The target is the divalent-cation tolerance protein CutA from Hyphomicrobiales.

Target sequence: MQQNDKPVFIYSTFPSKESAEGAGGRLVDQGLAACVNILPGMTSIYIWEGKRHQDSEVVMIVKTTAGLADRVIAEARRMHPYDNPALVVLPLAGGSAPFLDWIRQQTREPQTP

Starting antibody Fv (heavy chain H: and light chain L:, each numbered sequentially; target residues take no prefix): VH: QVQLVQSGSELKKPGASVKVSCKASGYTFTSHKMNWVRQAPGQGLEWMGWIDTYTGEPTYAQGFTGRFVFSLDTSVSTAYLQISSLKAEDTAVYYCARKTGMIGPSDLSRGGMGVWGQGTTVTVSS VL: DIQMTQSPSTLSASVGDRVTITCRASQSVGKGLAWYQQKPGKAPKLLIYKASTLQSGVPSRFSGSGSGTEFTLTISSLQPDDFATYYCQQYLNIPLTFGQGTKLEIK

Predicted starting complex, target first:
Amino acid sequence: MQQNDKPVFIYSTFPSKESAEGAGGRLVDQGLAACVNILPGMTSIYIWEGKRHQDSEVVMIVKTTAGLADRVIAEARRMHPYDNPALVVLPLAGGSAPFLDWIRQQTREPQTP
Amino acid sequence: QVQLVQSGSELKKPGASVKVSCKASGYTFTSHKMNWVRQAPGQGLEWMGWIDTYTGEPTYAQGFTGRFVFSLDTSVSTAYLQISSLKAEDTAVYYCARKTGMIGPSDLSRGGMGVWGQGTTVTVSS
Amino acid sequence: DIQMTQSPSTLSASVGDRVTITCRASQSVGKGLAWYQQKPGKAPKLLIYKASTLQSGVPSRFSGSGSGTEFTLTISSLQPDDFATYYCQQYLNIPLTFGQGTKLEIK
Repeated sequence: MQQNDKPVFIYSTFPSKESAEGAGGRLVDQGLAACVNILPGMTSIYIWEGKRHQDSEVVMIVKTTAGLADRVIAEARRMHPYDNPALVVLPLAGGSAPFLDWIRQQTREPQTP
Repeated sequence: QVQLVQSGSELKKPGASVKVSCKASGYTFTSHKMNWVRQAPGQGLEWMGWIDTYTGEPTYAQGFTGRFVFSLDTSVSTAYLQISSLKAEDTAVYYCARKTGMIGPSDLSRGGMGVWGQGTTVTVSS
Repeated sequence: DIQMTQSPSTLSASVGDRVTITCRASQSVGKGLAWYQQKPGKAPKLLIYKASTLQSGVPSRFSGSGSGTEFTLTISSLQPDDFATYYCQQYLNIPLTFGQGTKLEIK
């Protein structure tokens, strides 16, 4: 069994569709993600510095492998407008085998020439 | 007290290099990205990019992807801006800055830049 | 890249006046907009973030409004200390971008 090859999702939030598209596009172009899903229309509610905040945000779901997750997180953090963005790994209990295989095939460790 | 203290002004000739330091105190250095902002004489503010102080990974704005290098020394809570092959057009005040507020859940870094260094003037003159 | 355009570029006003500075974004930036004040030889000072949230220690005569593409900074009764250059900035999309500045001068 190859633990590094196991598909995972990465749940993340962004302040705008444009910022999510920028980060997600680069992750896909670099082969760090098989795809990303960008879901606008999210409302976040939280307390920060003693005050209640309500903001419109965007959810991005990254489809990748366990072995690439740390690289995905580092690259996404680099491009992220937030200092402490949500970037959390969601393990998969299973799924459609052809789709899970597709994730593995579309993601590869970056190759140095 | 949260503070960013930059190194002193520099007078350089074209072709030289300069390394500006920005020492942070009063907070956990790795909690906030460090921004670099340029202001040429009589001009507006220009975002050069930032460095993720947790990972050490820099991001550069277009136009700053060549001769400009951001780096860190986390052991002394210091960020650096290095400019190589200096040109007269690099004459400017260079600021480090971080976003306002405490670190917290992912949404808390939505503030503007509330903490600024005092600025470092780099003058490139033959 | 999201371009931020301020108007006017220069504003002449007298102590006690109400002044308004406008910032337009080329694309929506939601409420991810900050206002800064800068005096000659000094670092910029954050006045307002999140379009309308006043930074701690900033006098209440400063206020901000707007969302999306249109934003305003208002000074309700201009004081001598308020003559400076003002910048807007969007901070939710990279590259982060500033407006070109508005110089507020004494009439």

Every structure and every effect on binding described here is a computational prediction, not a measurement.

The first candidate carries H:S109G, and the modelled complex seems more tightly bound. In CDR-H3, the serine rests against Y82 and D83 and hydrogen-bonds to the D83 backbone, whereas glycine only grazes D55. The backbone hydrogen bond from H:K33 to D83 also goes. Lost contacts cannot explain a gain, but glycine may let this long loop settle into a more comfortable shape. This candidate becomes the baseline.

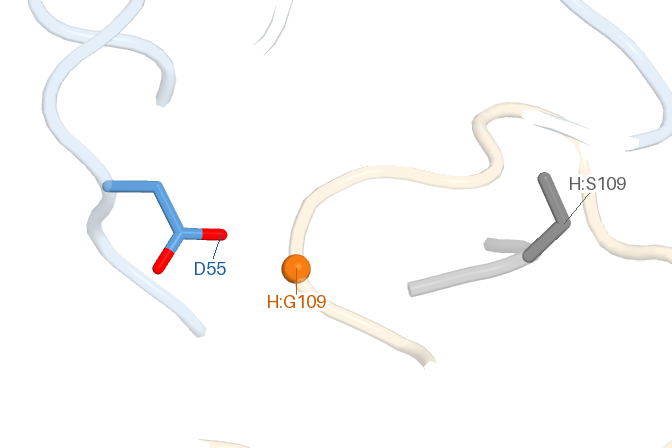
H:S109G near D55, with the old binder laid onto the new pose, the old side chain in gray, the new residue in orange and the target's residues in blue. These views use one predicted model apiece and draw its polar contacts as dashes; some don't hold up in repeat predictions, and the text doesn't count them.

Adding H:H32Q+H:Y54E should make binding much weaker. In CDR-H1, H:H32 packs against D83, which glutamine scarcely reaches. In CDR-H2, H:Y54 lies against R77, and glutamate replaces that contact with a salt bridge. The new charge pair apparently fails to make up for the loss of the two rings, though the damage cannot be divided between the edits. The baseline stands.

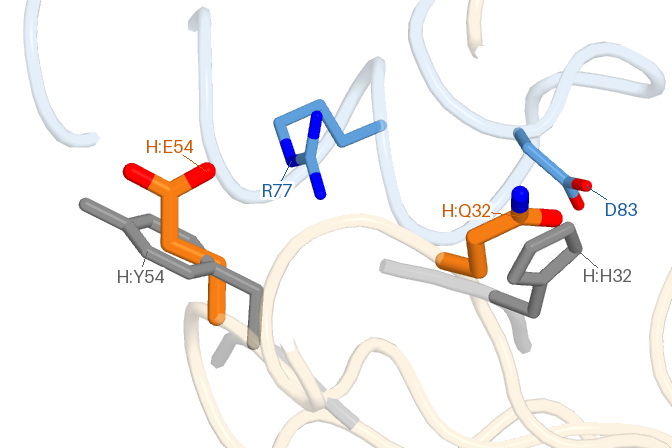
H:H32Q+H:Y54E, shown with D83 and R77.

Checked in silico, H:H32N looks like a major downgrade. Asparagine forms a hydrogen bond to D83 but gives up the histidine's packing. An exposed hydrogen bond competes with water and may be worth little, so the ring's shape probably matters more here than an amide's polarity. The histidine stays.

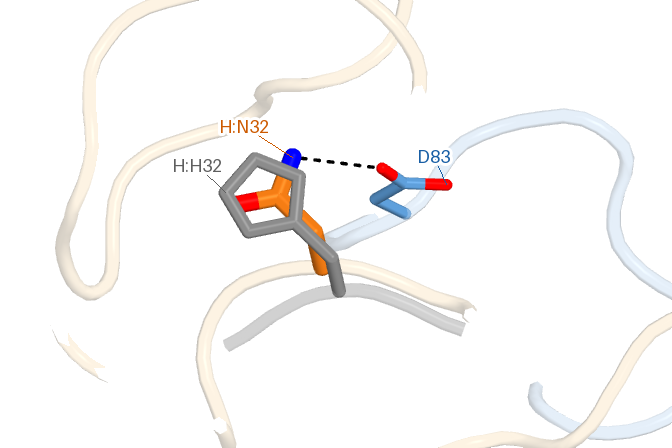
H:H32N beside D83.

H:S31H+H:W50N is predicted to weaken binding greatly. Position H:31 only skims D83 with either residue. In CDR-H2, H:W50 hydrogen-bonds to the R78 backbone and packs against H80 and P81, while asparagine holds no lasting contact with the target. L:I94 also shifts from M79 to P81. Removal of the broad indole is the likelier cause, although it is not tested alone. Neither edit is kept.

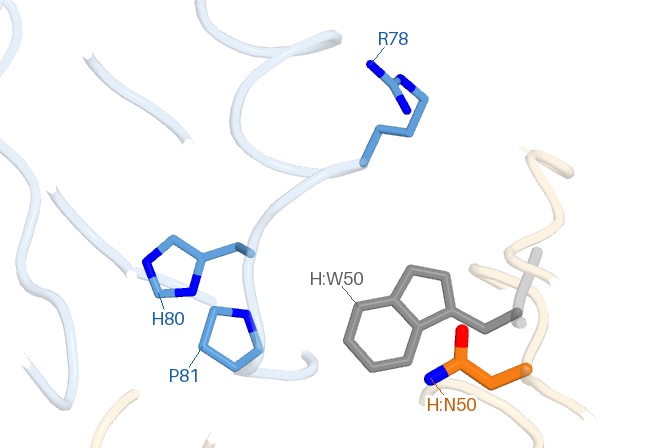
H:W50N, shown with R78, H80 and P81.

H:E57G renders the binder more potent at binding the target, according to the prediction. The CDR-H2 glutamate leans on R78 without forming a salt bridge, and glycine all but gives up that contact. Its neighbours, however, engage the target's helix: H:T55 packs against A74, and the backbone of H:P58 hydrogen-bonds to R78. Removing the side chain plausibly lets the loop seat more closely. The edit joins the baseline.

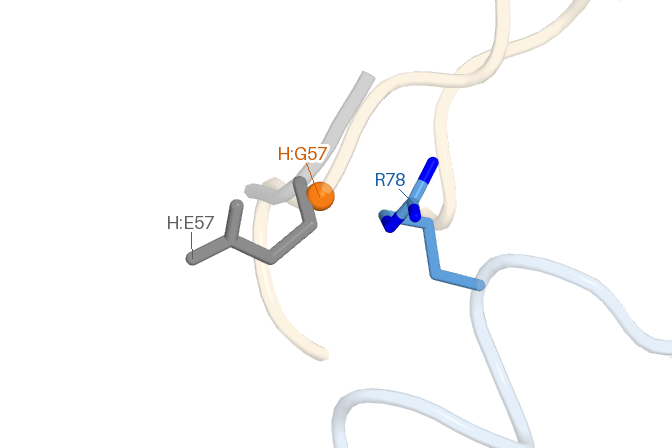
H:E57G next to R78.

The L:L92Y+L:I94F pair is expected to compromise affinity. In CDR-L3, L:L92 covers P15 and S16, while tyrosine keeps only P15. L:I94 packs against M79, while phenylalanine finds no stable partner. H:K33 gains packing against D83, but the contacts of H:T55 with A74 and H:D107 with Y82 disappear. The aromatic pair seems to fit this edge less well than the branched aliphatic pair, and it is dropped.

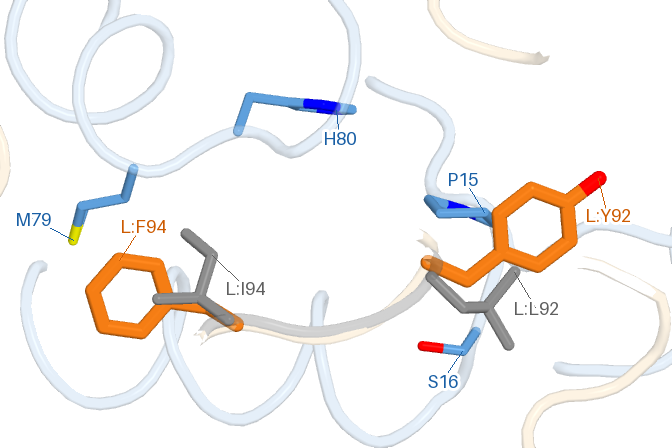
L:L92Y+L:I94F, shown with P15, S16, M79 and H80.

With H:G101K, the modelled complex seems more loosely bound. This CDR-H3 glycine lies at the fringe of W48 and E49. Lysine merely brushes W48 and makes no salt bridge with E49. The contacts change too little to explain the result, but the loop may depend on glycine's backbone freedom. The baseline is unchanged.

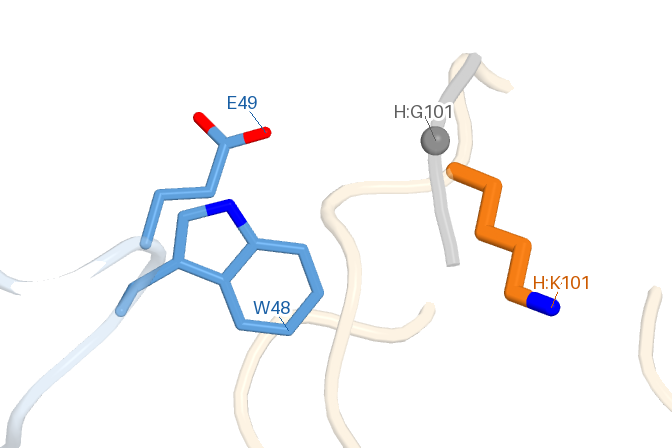
H:G101K near W48 and E49.

Adding H:K33M+H:S106V should make binding far weaker. In the baseline, H:K33 of CDR-H1 hydrogen-bonds to the backbone of R77, H80 and Y82, while H:S106 of CDR-H3 lies loosely beside Y46, E57 and Y82. The candidate cannot be placed on the target with confidence, so its contacts are unknown. Methionine lacks the ammonium group that donates to backbone carbonyls, which makes it the natural suspect, but the valine may contribute. Both edits are discarded.

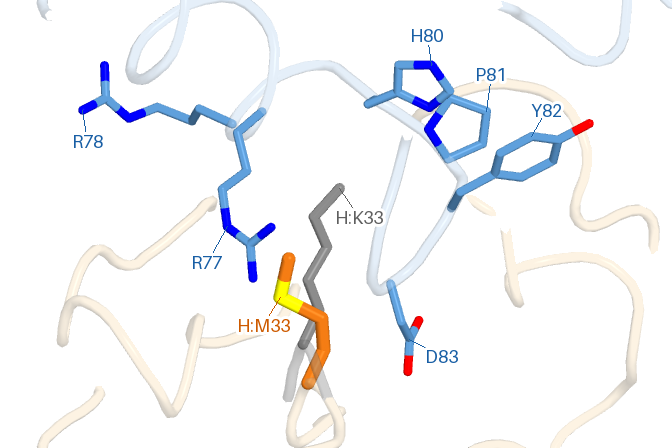
H:K33M, shown with R77, R78, H80, P81, Y82 and D83.

In silico, H:G101F+H:G104Y looks like a downgrade. Phenylalanine at H:101 gains packing against W48, but tyrosine at H:104 loses the glycine's backbone hydrogen bond to N84 and hardly meets W48. H:H32 also trades its packing against D83 for a hydrogen bond. As with lysine at H:101, added bulk may distort CDR-H3, though either edit could be responsible here. Both glycines remain.

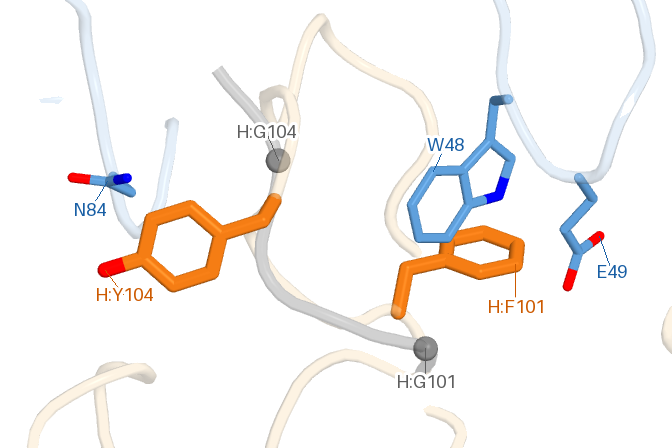
H:G101F+H:G104Y, shown with W48, E49 and N84.

H:K99H is computed to weaken binding sharply. From the base of CDR-H3, the lysine hydrogen-bonds to the backbone of P81. Histidine loses this bond and only skirts D83, and a regained backbone hydrogen bond from H:K33 to D83 does not compensate. Shorter and mostly uncharged, histidine probably cannot deliver a donor to that carbonyl. The lysine is retained.

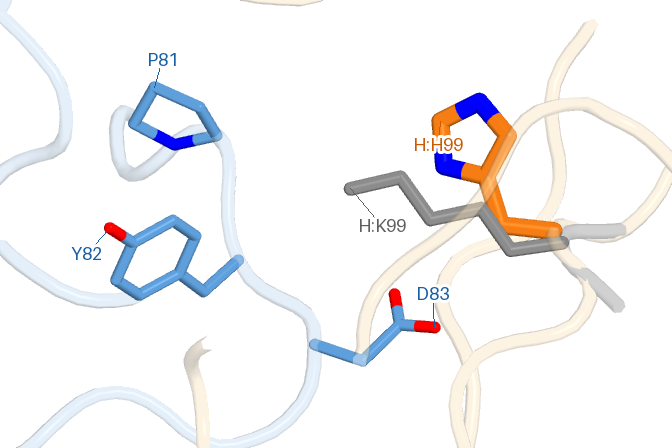
H:K99H, shown with P81, Y82 and D83.

H:T59Y+H:S106T renders the binder more potent in the prediction. H:T59 in CDR-H2 hydrogen-bonds to the backbone and side chain of R78, which tyrosine barely reaches. At H:106, threonine turns a glancing contact into packing against Y82, plausibly through its extra methyl group. Elsewhere, H:K33 packs against D83 and H:R110 gains a salt bridge with E49, while L:K50 loses its hydrogen bond to H53. Neither edit can be credited alone, and both enter the baseline.

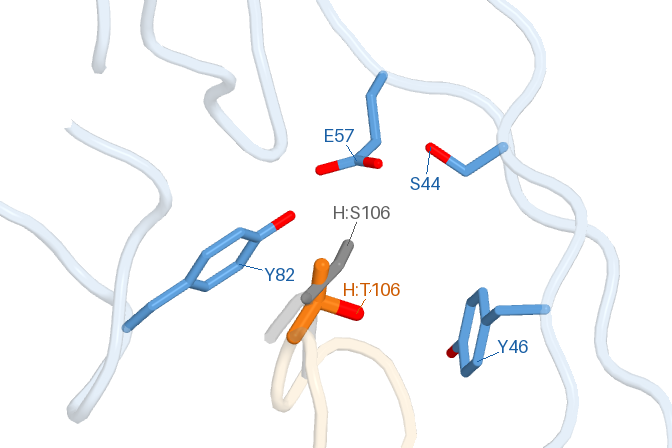
H:S106T, shown with S44, Y46, E57 and Y82.

The H:K33R edit is predicted to compromise affinity severely. Arginine keeps the hydrogen bonds to the backbone of R77, H80 and Y82 and adds a backbone bond to D83, while H:K99 gains a salt bridge with D83. However, the arginine's charge sits close to R77, and CDR-H2 loses the contacts of H:Y54 with R77, H:T55 with A74 and H:P58 with R78. The larger group seems to push that loop off the helix. Together with the methionine candidate, this suggests that the site needs both lysine's charge and its compact tip. The baseline holds.

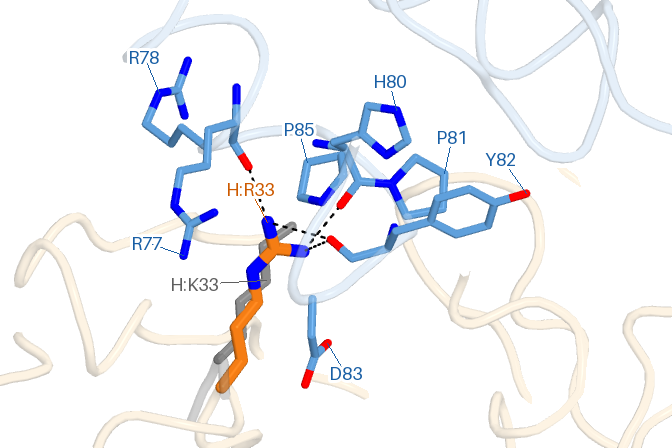
H:K33R, shown with R77, R78, H80, P81, Y82, D83 and P85.

With H:D52N, the predicted complex seems much more loosely bound. The CDR-H2 aspartate packs against R77 and forms a salt bridge with it, whereas asparagine is left almost out of contact. H:D107 gains packing against D83, but H:Y54 loses R77, H:K33 loses D83, and the bridge from H:R110 to E49 breaks. Because the two side chains are nearly the same size, the negative charge is probably what anchors R77. The edit is rejected.

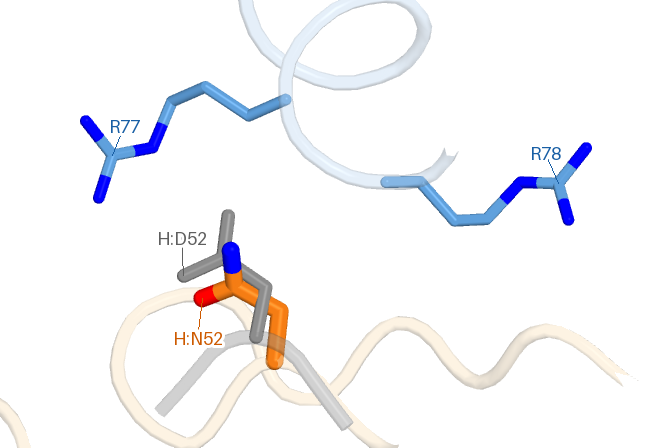
H:D52N beside R77 and R78.

Adding H:Y54W should make binding about the same. Tryptophan packs against R77 just as tyrosine does. Either aromatic face appears to suit the arginine, and the larger ring brings no evident benefit. The baseline keeps its tyrosine.

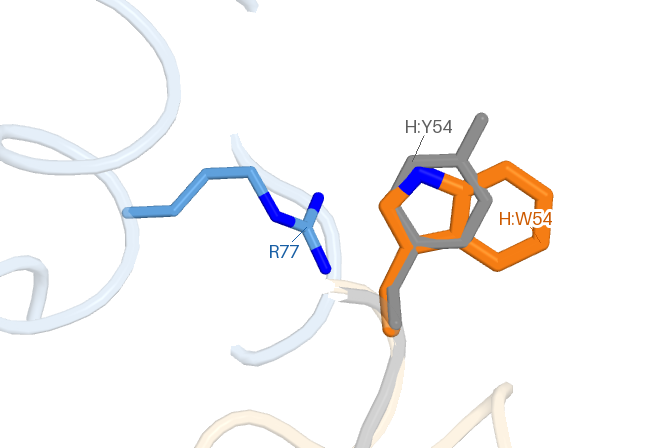
H:Y54W against R77.

The best design overall carries H:E57G+H:T59Y+H:S106T+H:S109G. It has a confidently modelled interface and is predicted to bind far better than the starting antibody.

Final sequence: VH: QVQLVQSGSELKKPGASVKVSCKASGYTFTSHKMNWVRQAPGQGLEWMGWIDTYTGGPYYAQGFTGRFVFSLDTSVSTAYLQISSLKAEDTAVYYCARKTGMIGPTDLGRGGMGVWGQGTTVTVSS VL: DIQMTQSPSTLSASVGDRVTITCRASQSVGKGLAWYQQKPGKAPKLLIYKASTLQSGVPSRFSGSGSGTEFTLTISSLQPDDFATYYCQQYLNIPLTFGQGTKLEIK

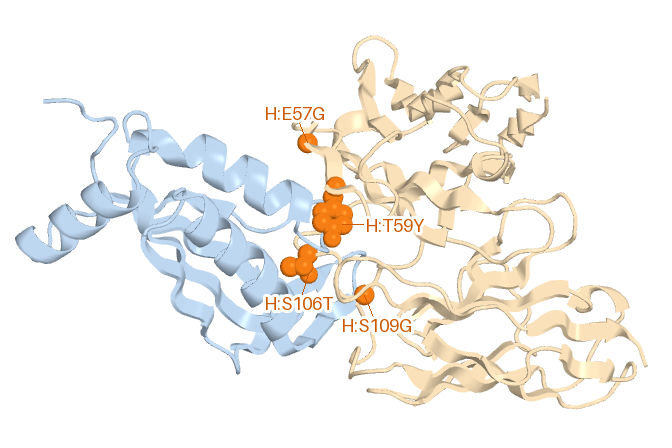
The whole final complex, with the target in pale blue, the binder in pale orange and the side chains that differ from the start as orange spheres.

The predictions favor a binder that grips the target from R77 to D83, where a helix runs into a loop. The backbone there wants lysines at H:33 and H:99 and, on the evidence of a paired edit, tryptophan at H:50. R77 wants a negative charge at H:52 and an aromatic ring at H:54, either tyrosine or tryptophan. D83 is best met by histidine at H:32.

Around this core, the predictions favor glycine at H:57 and H:109, retaining the glycines at H:101 and H:104, and the combination of tyrosine at H:59 with threonine at H:106. Branched aliphatic residues at L:92 and L:94 suit P15, S16 and M79. The changes to avoid are added bulk at the CDR-H3 glycines, the aromatic pair in CDR-L3, and look-alike replacements in the core, such as arginine for lysine or asparagine for aspartate. A new hydrogen bond or salt bridge is a poor bargain in these models when it costs existing packing.